Variants of a minibinder against DsrE

A methionine, with its flexible, nonpolar, sulfur-bearing side chain, lay at the centre of the site chosen on the sulfur reduction protein DsrE from Bifidobacterium. It belonged to a largely hydrophobic stretch of helix bordered by more polar loops. A helical minibinder of 69 residues was set against this surface and varied one substitution at a time. Each candidate was compared with the working design, meaning the best sequence up to that point. All structures and effects on binding described here came from a structure prediction model, and none from a laboratory experiment.

The target sequence was: MTDTLLESNPLILHASDLPEDVGRALRTAAAIVGDAECADTVLIVVNHTAISGLKTVSASDIPDGVGLVACAAAMRSHQIGEEDIPEIVRIVPSGMVFLAQMQPVQSGYIRL

The starting binder sequence was: MEKFLAQFNSNQQDIVRGLVEDIDHGEFDDEVLELFKSTAETNWQKKTAKFIEKHHNFVKRLRALGLMN

The predicted pose of the binder on its target:
Amino acid sequence: MTDTLLESNPLILHASDLPEDVGRALRTAAAIVGDAECADTVLIVVNHTAISGLKTVSASDIPDGVGLVACAAAMRSHQIGEEDIPEIVRIVPSGMVFLAQMQPVQSGYIRL
Amino acid sequence: MEKFLAQFNSNQQDIVRGLVEDIDHGEFDDEVLELFKSTAETNWQKKTAKFIEKHHNFVKRLRALGLMN
Repeated sequence: MTDTLLESNPLILHASDLPEDVGRALRTAAAIVGDAECADTVLIVVNHTAISGLKTVSASDIPDGVGLVACAAAMRSHQIGEEDIPEIVRIVPSGMVFLAQMQPVQSGYIRL
Repeated sequence: MEKFLAQFNSNQQDIVRGLVEDIDHGEFDDEVLELFKSTAETNWQKKTAKFIEKHHNFVKRLRALGLMN
């Protein structure tokens, strides 16, 4: 995720329950950014037990206008290293703190 | 906790619940607490940081006494 995505007031999708929620979030994000009447940008924030779903994501799975944000605390808890996930995924110290910081500037929030 | 949450909208409530869940499951440490406190600017964020600090300290004490995993 870049400062450009933050400046666009992204729609937030939160994947926190199941590893397959990551794939579901990517498909949902693709539909959103592909629809002229929906948001132009999406951030997917991944934490808790969904974090393992990042191990099966490749860079080609991530549409233009979509960013992935990973919780470092969840990665440590599930023994996931930075080498196990795509380089373009932004790692933050805490996914929940990141979500709290985004509250003033986000265009919406959907927990999956 | 429900009385604290009642002053916030549903999205804000979900975030507070997620922070509490992080603390209860050991996915929240002193460094994350300091990050949240140092970046809190809105009334909601400041109130939440104070609430979360109290809960974090309580859980730390329980763990130090062997009363929680």

The central methionine was the target's Met96. In the starting complex, Ile15 and Leu19 of the binder's second helix rested against it, while Glu21 and Asp22 met the target's His48. The binder's third helix crossed target residues Pro93, Ser94, Val97, Ala100 and Gln101, and its fourth reached Ala100 and Gln103.

The first candidate carried tyrosine in place of Phe36, in the binder's third helix, and ranked about level with the start. Both rings lay against Val97 and Ala100 of the target. The added hydroxyl found no new partner there, and phenylalanine was retained.

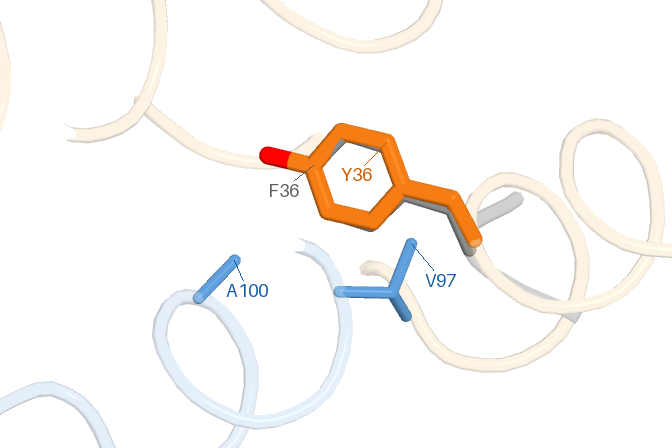
Tyrosine in place of binder Phe36 beside target Val97 and Ala100, with the old side chain in gray, the new one in orange and target residues in blue. Throughout, dashed lines are the polar contacts of just the one model drawn; the text counts only contacts that most of the models share.

Tryptophan in place of Gln45, in the fourth helix, gave a predicted loss. Glutamine had made a hydrogen bond to the backbone of the target's Ala100, whereas the indole merely leaned on Ala100 and Gln101. Nearby, binder Phe36 lost touch with Ala100 and binder Thr39 lost its hydrogen bond to Gln101. The large ring appeared to unsettle its neighbours, and new contacts from binder Asn11 to target Gln103 and Gln106 did not make up for it.

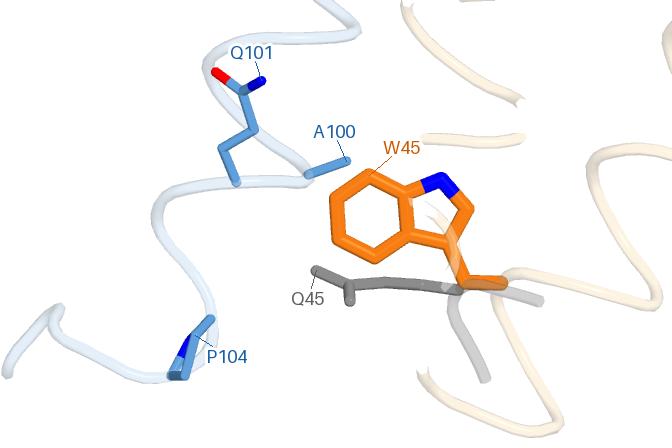
Tryptophan in place of binder Gln45, with target Ala100, Gln101 and Pro104.

With tryptophan in place of Gly18, in the second helix, the binder was far less likely to bind, by the model. Glycine had only grazed the target's His48 and Met96. Tryptophan pressed against both and reached Ser16 and Arg111 as well, and binder Gln12 and Val32 also gained contacts. A plausible reading was that the absence of a side chain let the helix sit close to the target, and that the extra contacts reflected crowding.

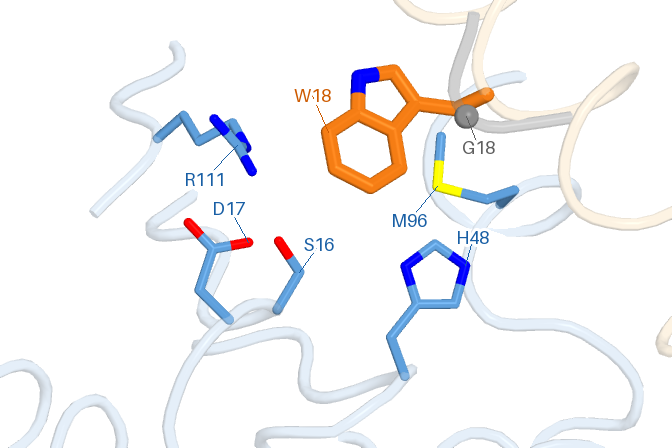
Tryptophan in place of binder Gly18, with target Ser16, Asp17, His48, Met96 and Arg111.

Histidine in place of Gln45 ranked worse. It kept the hydrogen bond to the backbone of target Ala100 and added some packing against that residue, so the contacts did not account for the loss. Since both rings tried here fell behind, the position may have preferred a slim, flexible side chain.

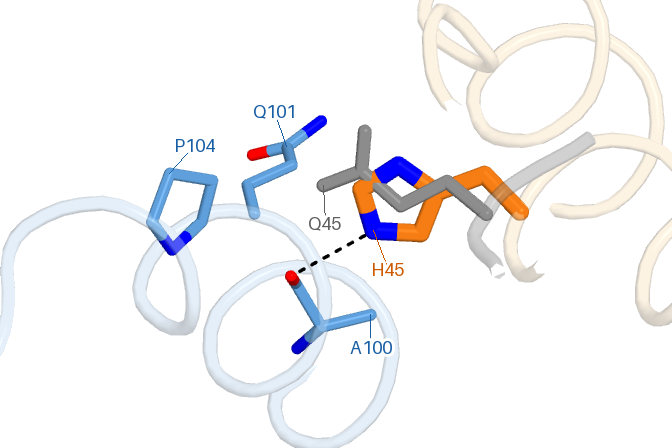
Histidine in place of binder Gln45, with target Ala100, Gln101 and Pro104.

Tyrosine in place of Ile15, in the second helix, brought a large predicted loss. Isoleucine had nestled among the target's Met96, Leu99, Ala100 and Gln103. Tyrosine touched all of these, extended to Tyr109 and formed a hydrogen bond with Gln106, while binder Trp44 gained one with Gln103. The longer reach did not help, perhaps because a flat ring with a polar tip fitted this hydrophobic patch less well than a compact, branched chain.

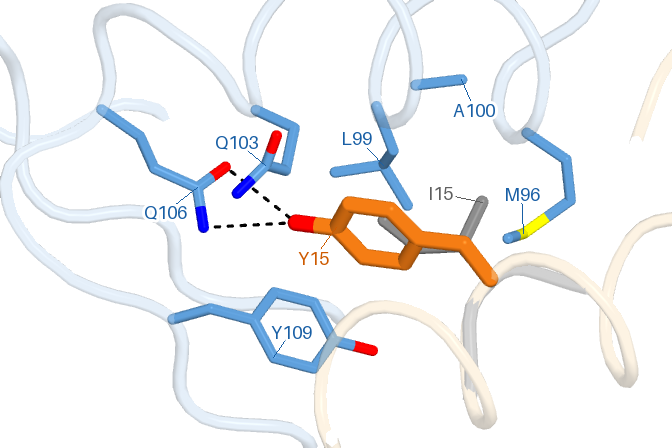
Tyrosine in place of binder Ile15, with target Met96, Leu99, Ala100, Gln103, Gln106 and Tyr109.

The candidate with tyrosine in place of Asp22, further along the same helix, ranked far worse. Aspartate had been hydrogen-bonded to the target's His48. The model could not place the tyrosine variant on the target reliably, so no new contacts could be read from it. Removing a short polar partner for the histidine and adding a bulky ring could both have contributed.

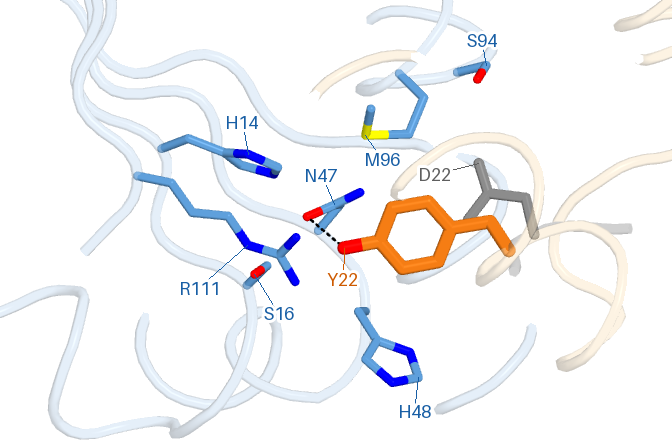
Tyrosine in place of binder Asp22, with target residues including Asn47, His48, Ser94 and Met96.

Asparagine in place of Asp14, also in the second helix, left the prediction essentially unchanged. Either side chain only brushed the target's Met96 and Tyr109, which suggested that the charge mattered little at this peripheral position. Aspartate stayed.

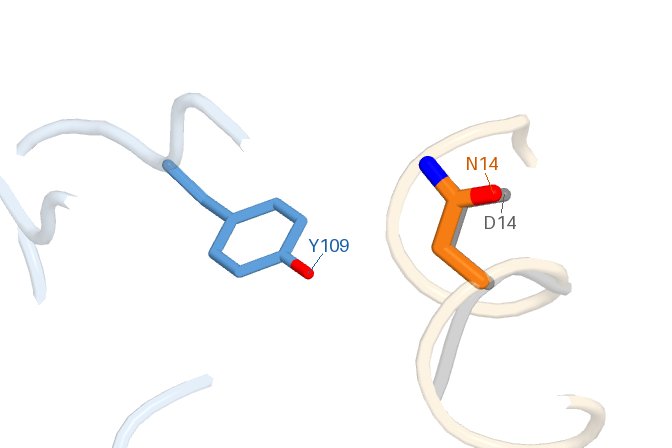
Asparagine in place of binder Asp14, with target Tyr109.

Glutamate in place of Asp22 made binding less likely, by the model. Longer by one methylene group, it gave up the hydrogen bond to target His48, bonded instead to Ser94 and the backbone of Met96, and lay against the methionine. Binder His25 took over as a partner for His48, and binder Leu19 reached Val97. Even with the charge preserved, the rearranged network was less favored, which pointed to the short reach of aspartate as the useful feature.

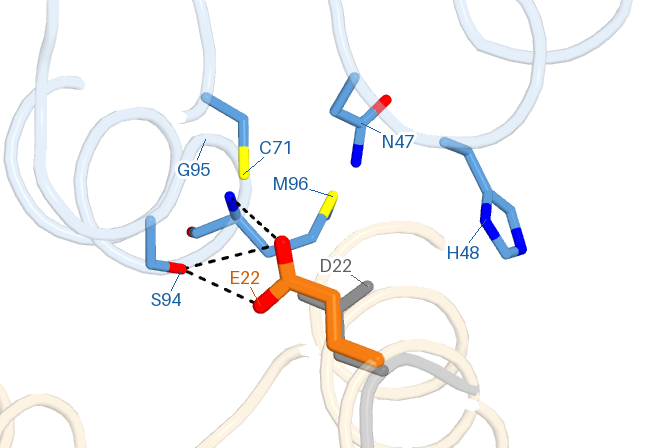
Glutamate in place of binder Asp22, with target residues including His48, Ser94, Gly95 and Met96.

Phenylalanine in place of Leu35, in the third helix, was a predicted loss. The ring kept leucine's contacts with the target's Pro93 and Val97 and added one with Gln101. No lost interaction explained the result, although leucine may have matched the shape of these small nonpolar residues better.

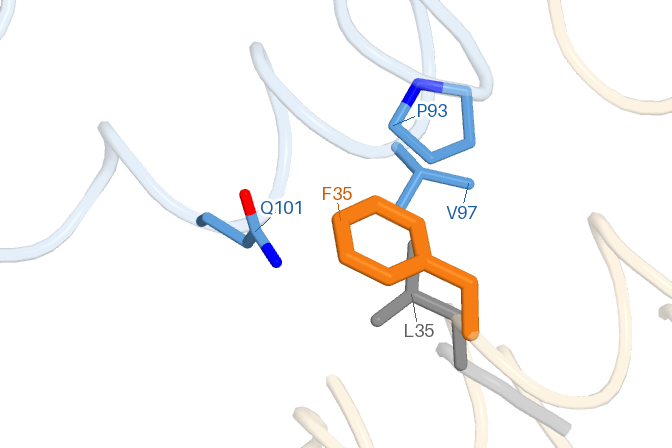
Phenylalanine in place of binder Leu35, with target Pro93, Val97 and Gln101.

Arginine in place of Ile15 ranked far worse than the working design. Its long chain still lay along target Met96 and Leu99, reached Tyr109, and formed hydrogen bonds with Gln103 and the backbone of Leu99, but the contact with Ala100 disappeared. A charged group pays heavily for shedding water, and beside so nonpolar a patch the new bonds probably failed to repay that cost.

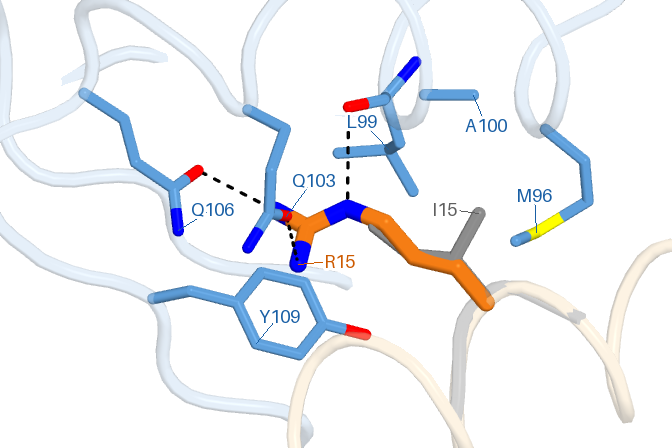
Arginine in place of binder Ile15, with target Met96, Leu99, Ala100, Gln103, Gln106 and Tyr109.

Glutamine in place of Trp44, in the fourth helix, produced a large predicted loss. The indole had covered the target's Ala100 and Gln103, and glutamine offered only a hydrogen bond to Gln103. Such a bond, open to competition from water, seemed a poor exchange for a broad packing surface.

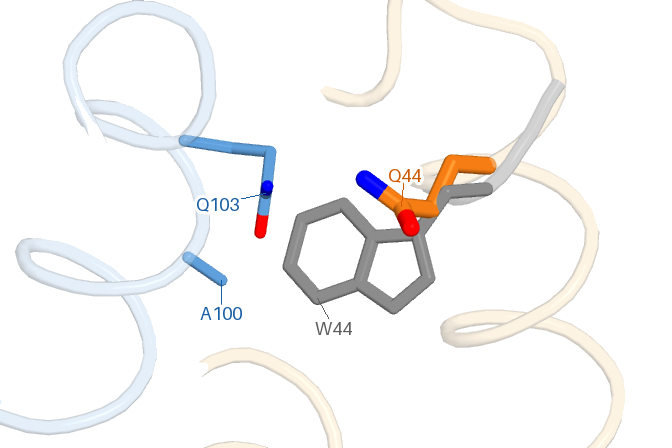
Glutamine in place of binder Trp44, with target Ala100 and Gln103.

Isoleucine in place of Val32, in the third helix, ranked better. Both residues rested on the target's Ser94, so no new partner explained the predicted gain. The extra carbon may have filled the space beside this loop more snugly, and isoleucine also suits a helix somewhat better than valine. Ile32 was carried forward in the working design.

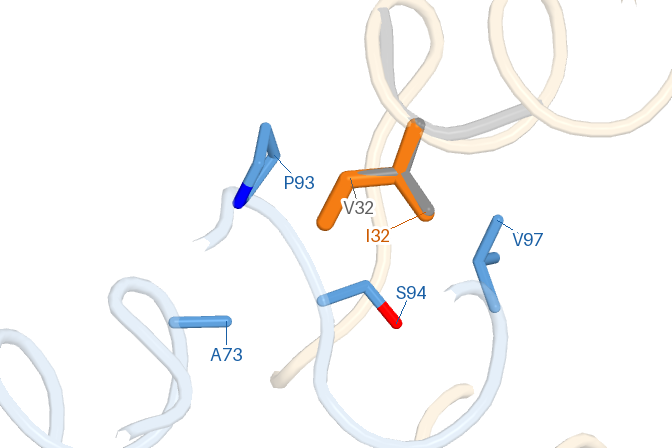
Isoleucine in place of binder Val32, with target Ala73, Pro93, Ser94 and Val97.

With arginine in place of Glu21, in the second helix, the design was more likely to bind, by the model. In the working design, glutamate had made only glancing contact with the target's His48 and Arg111. Arginine lay against His48, gave a hydrogen bond to Ser16 and formed a salt bridge with Asp17, and binder His25 also settled against His48. A long, positively charged side chain appeared to complement the polar loop and its acidic residue. Arg21 joined Ile32 in the working design.

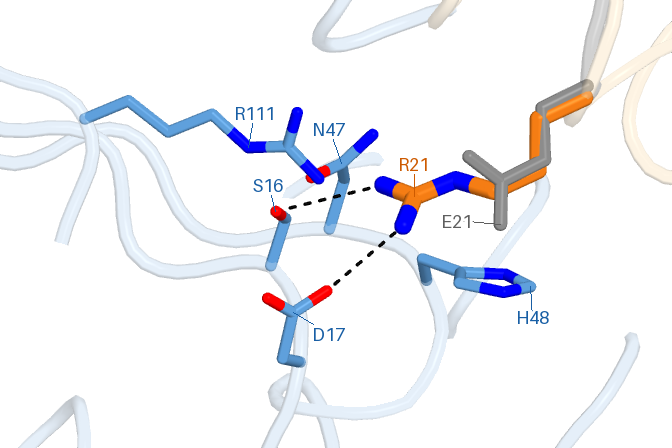
Arginine in place of binder Glu21, with target Ser16, Asp17, Asn47, His48 and Arg111.

Serine in place of Glu27, in the loop between the second and third helices, led to a predicted loss. Glutamate had stretched across the target's Ala73, Ala74 and Ser77 and made a hydrogen bond to Ser77, while serine scarcely reached that helix. Binder Arg21 also lost its bonds to Ser16 and Asp17, and binder His25 left His48. Although binder Thr42 gained a contact with target Pro104, the result suggested that glutamate steadied this whole end of the interface.

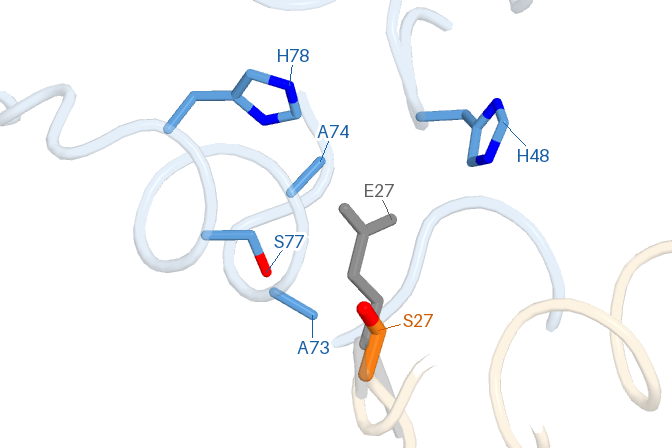
Serine in place of binder Glu27, with target His48, Ala73, Ala74, Ser77 and His78.

Alanine in place of Ile15 left the design far less likely to bind, by the model. Where isoleucine had fitted against target Met96, Leu99 and Ala100, the lone methyl group only skimmed Met96 and Gln103. A few contacts shifted elsewhere, but the likeliest cause was the loss of hydrophobic packing at the centre of the site.

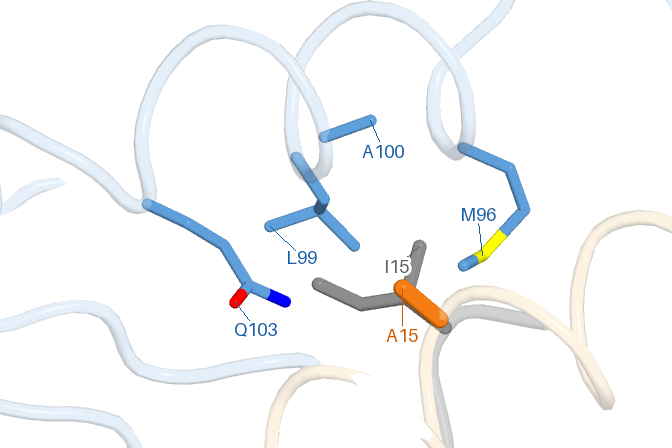
Alanine in place of binder Ile15, with target Met96, Leu99, Ala100 and Gln103.

Asparagine in place of Asp29, in the same binder loop as Glu27, ranked about the same. The salt bridge to the target's Arg76 dwindled to a faint contact, which implied that this ion pair contributed little, as is common where water can reach both charges. The working design kept aspartate.

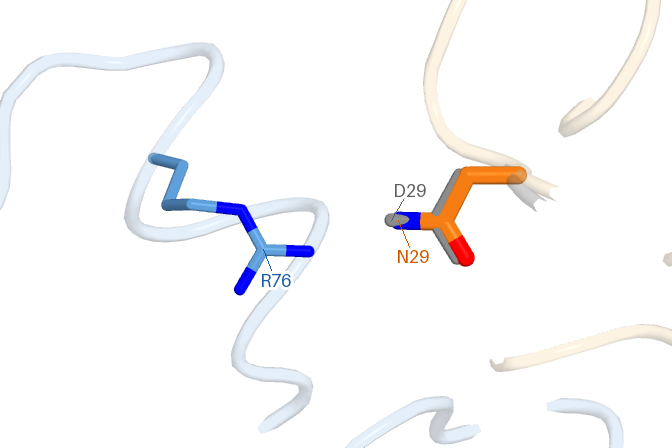
Asparagine in place of binder Asp29, with target Arg76.

Valine in place of Glu27 ranked worse. Like serine, it made only marginal contact with target Ala73 and Ser77 and gave up the hydrogen bond. Binder Thr42 again met Pro104 and binder Arg21 again parted from Ser16 and Asp17, and this time the salt bridge from binder Asp29 to Arg76 also broke. With both a polar and a nonpolar short residue falling behind, the position seemed to need glutamate's length together with its hydrogen-bonding tip.

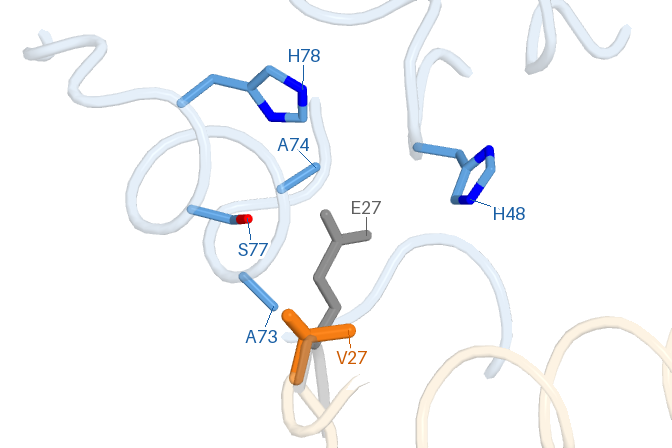
Valine in place of binder Glu27, with target His48, Ala73, Ala74, Ser77 and His78.

Tyrosine in place of Ile15, now in the presence of Arg21 and Ile32, gave a predicted loss, though a less severe one than before. The ring stayed on the target's Met96 and Leu99 but exchanged Ala100 for Tyr109. Its poorer showing in both backgrounds supported the idea of a local mismatch in shape.

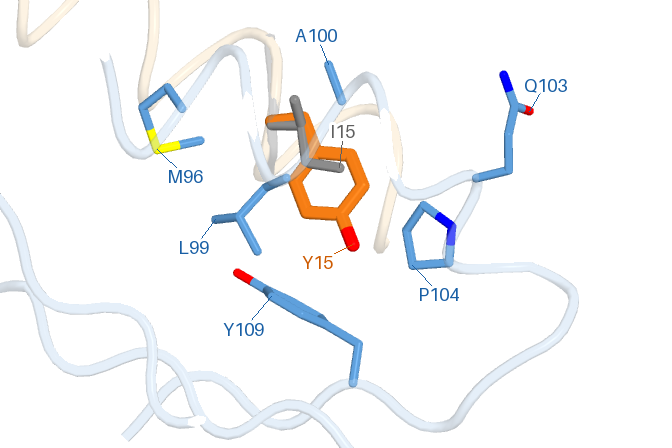
Tyrosine in place of binder Ile15, with target Met96, Leu99, Ala100, Gln103, Pro104 and Tyr109.

Threonine in place of Asn11, near the start of the second helix, yielded a predicted gain and was kept. Each residue sat against the target's Tyr109, so the contacts alone did not distinguish them. Threonine's methyl group may have offered the aromatic ring a better surface than the polar amide had.

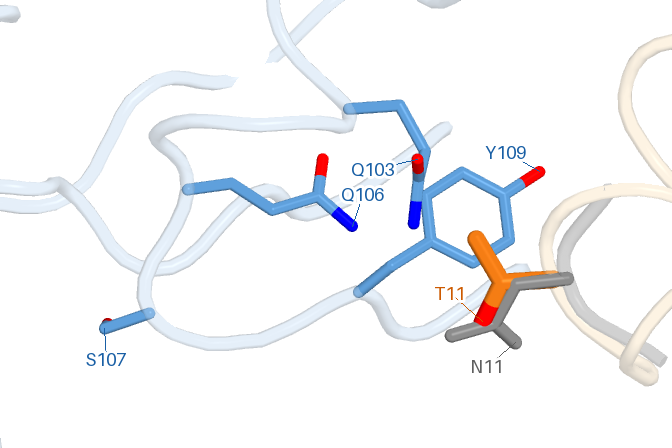
Threonine in place of binder Asn11, with target Gln103, Gln106, Ser107 and Tyr109.

The best design of the series thus combined Thr11, Arg21 and Ile32. It ranked far better than the start, and its interface was predicted with confidence.

Its sequence was: MEKFLAQFNSTQQDIVRGLVRDIDHGEFDDEILELFKSTAETNWQKKTAKFIEKHHNFVKRLRALGLMN

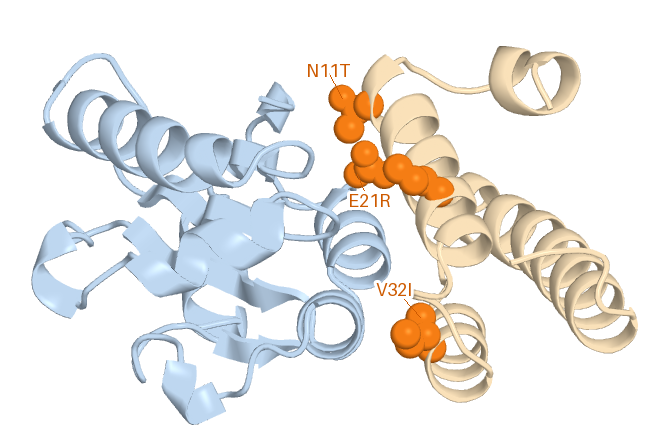
The whole final complex, with the target in pale blue, the binder in pale orange, and binder Thr11, Arg21 and Ile32 as orange spheres.

Taken together, the predictions favored a closely fitted nonpolar cover over the target helix from Met96 to Gln103. On the binder, this meant a branched aliphatic residue at position 15, where isoleucine outranked smaller, aromatic and charged alternatives, and a broad aromatic one at position 44. Leu19, Ile32 and Leu35 extended the cover, along with either phenylalanine or tyrosine at position 36, and threonine was preferred at position 11 against the target's Tyr109.

Around that core, the predictions favored polar side chains of the appropriate length: a short aspartate at binder position 22, near target His48, arginine at 21 for Ser16 and Asp17, glutamate at 27 for Ser77, and glutamine at 45 for the backbone of Ala100. The charges at binder positions 14 and 29 appeared dispensable. The changes to avoid, by the model, were shrinking the binder's Ile15, Glu27 or Trp44, lengthening Asp22, and putting rings at positions 15, 18, 22, 35 or 45, where a larger side chain often touched more of the target and still ranked worse.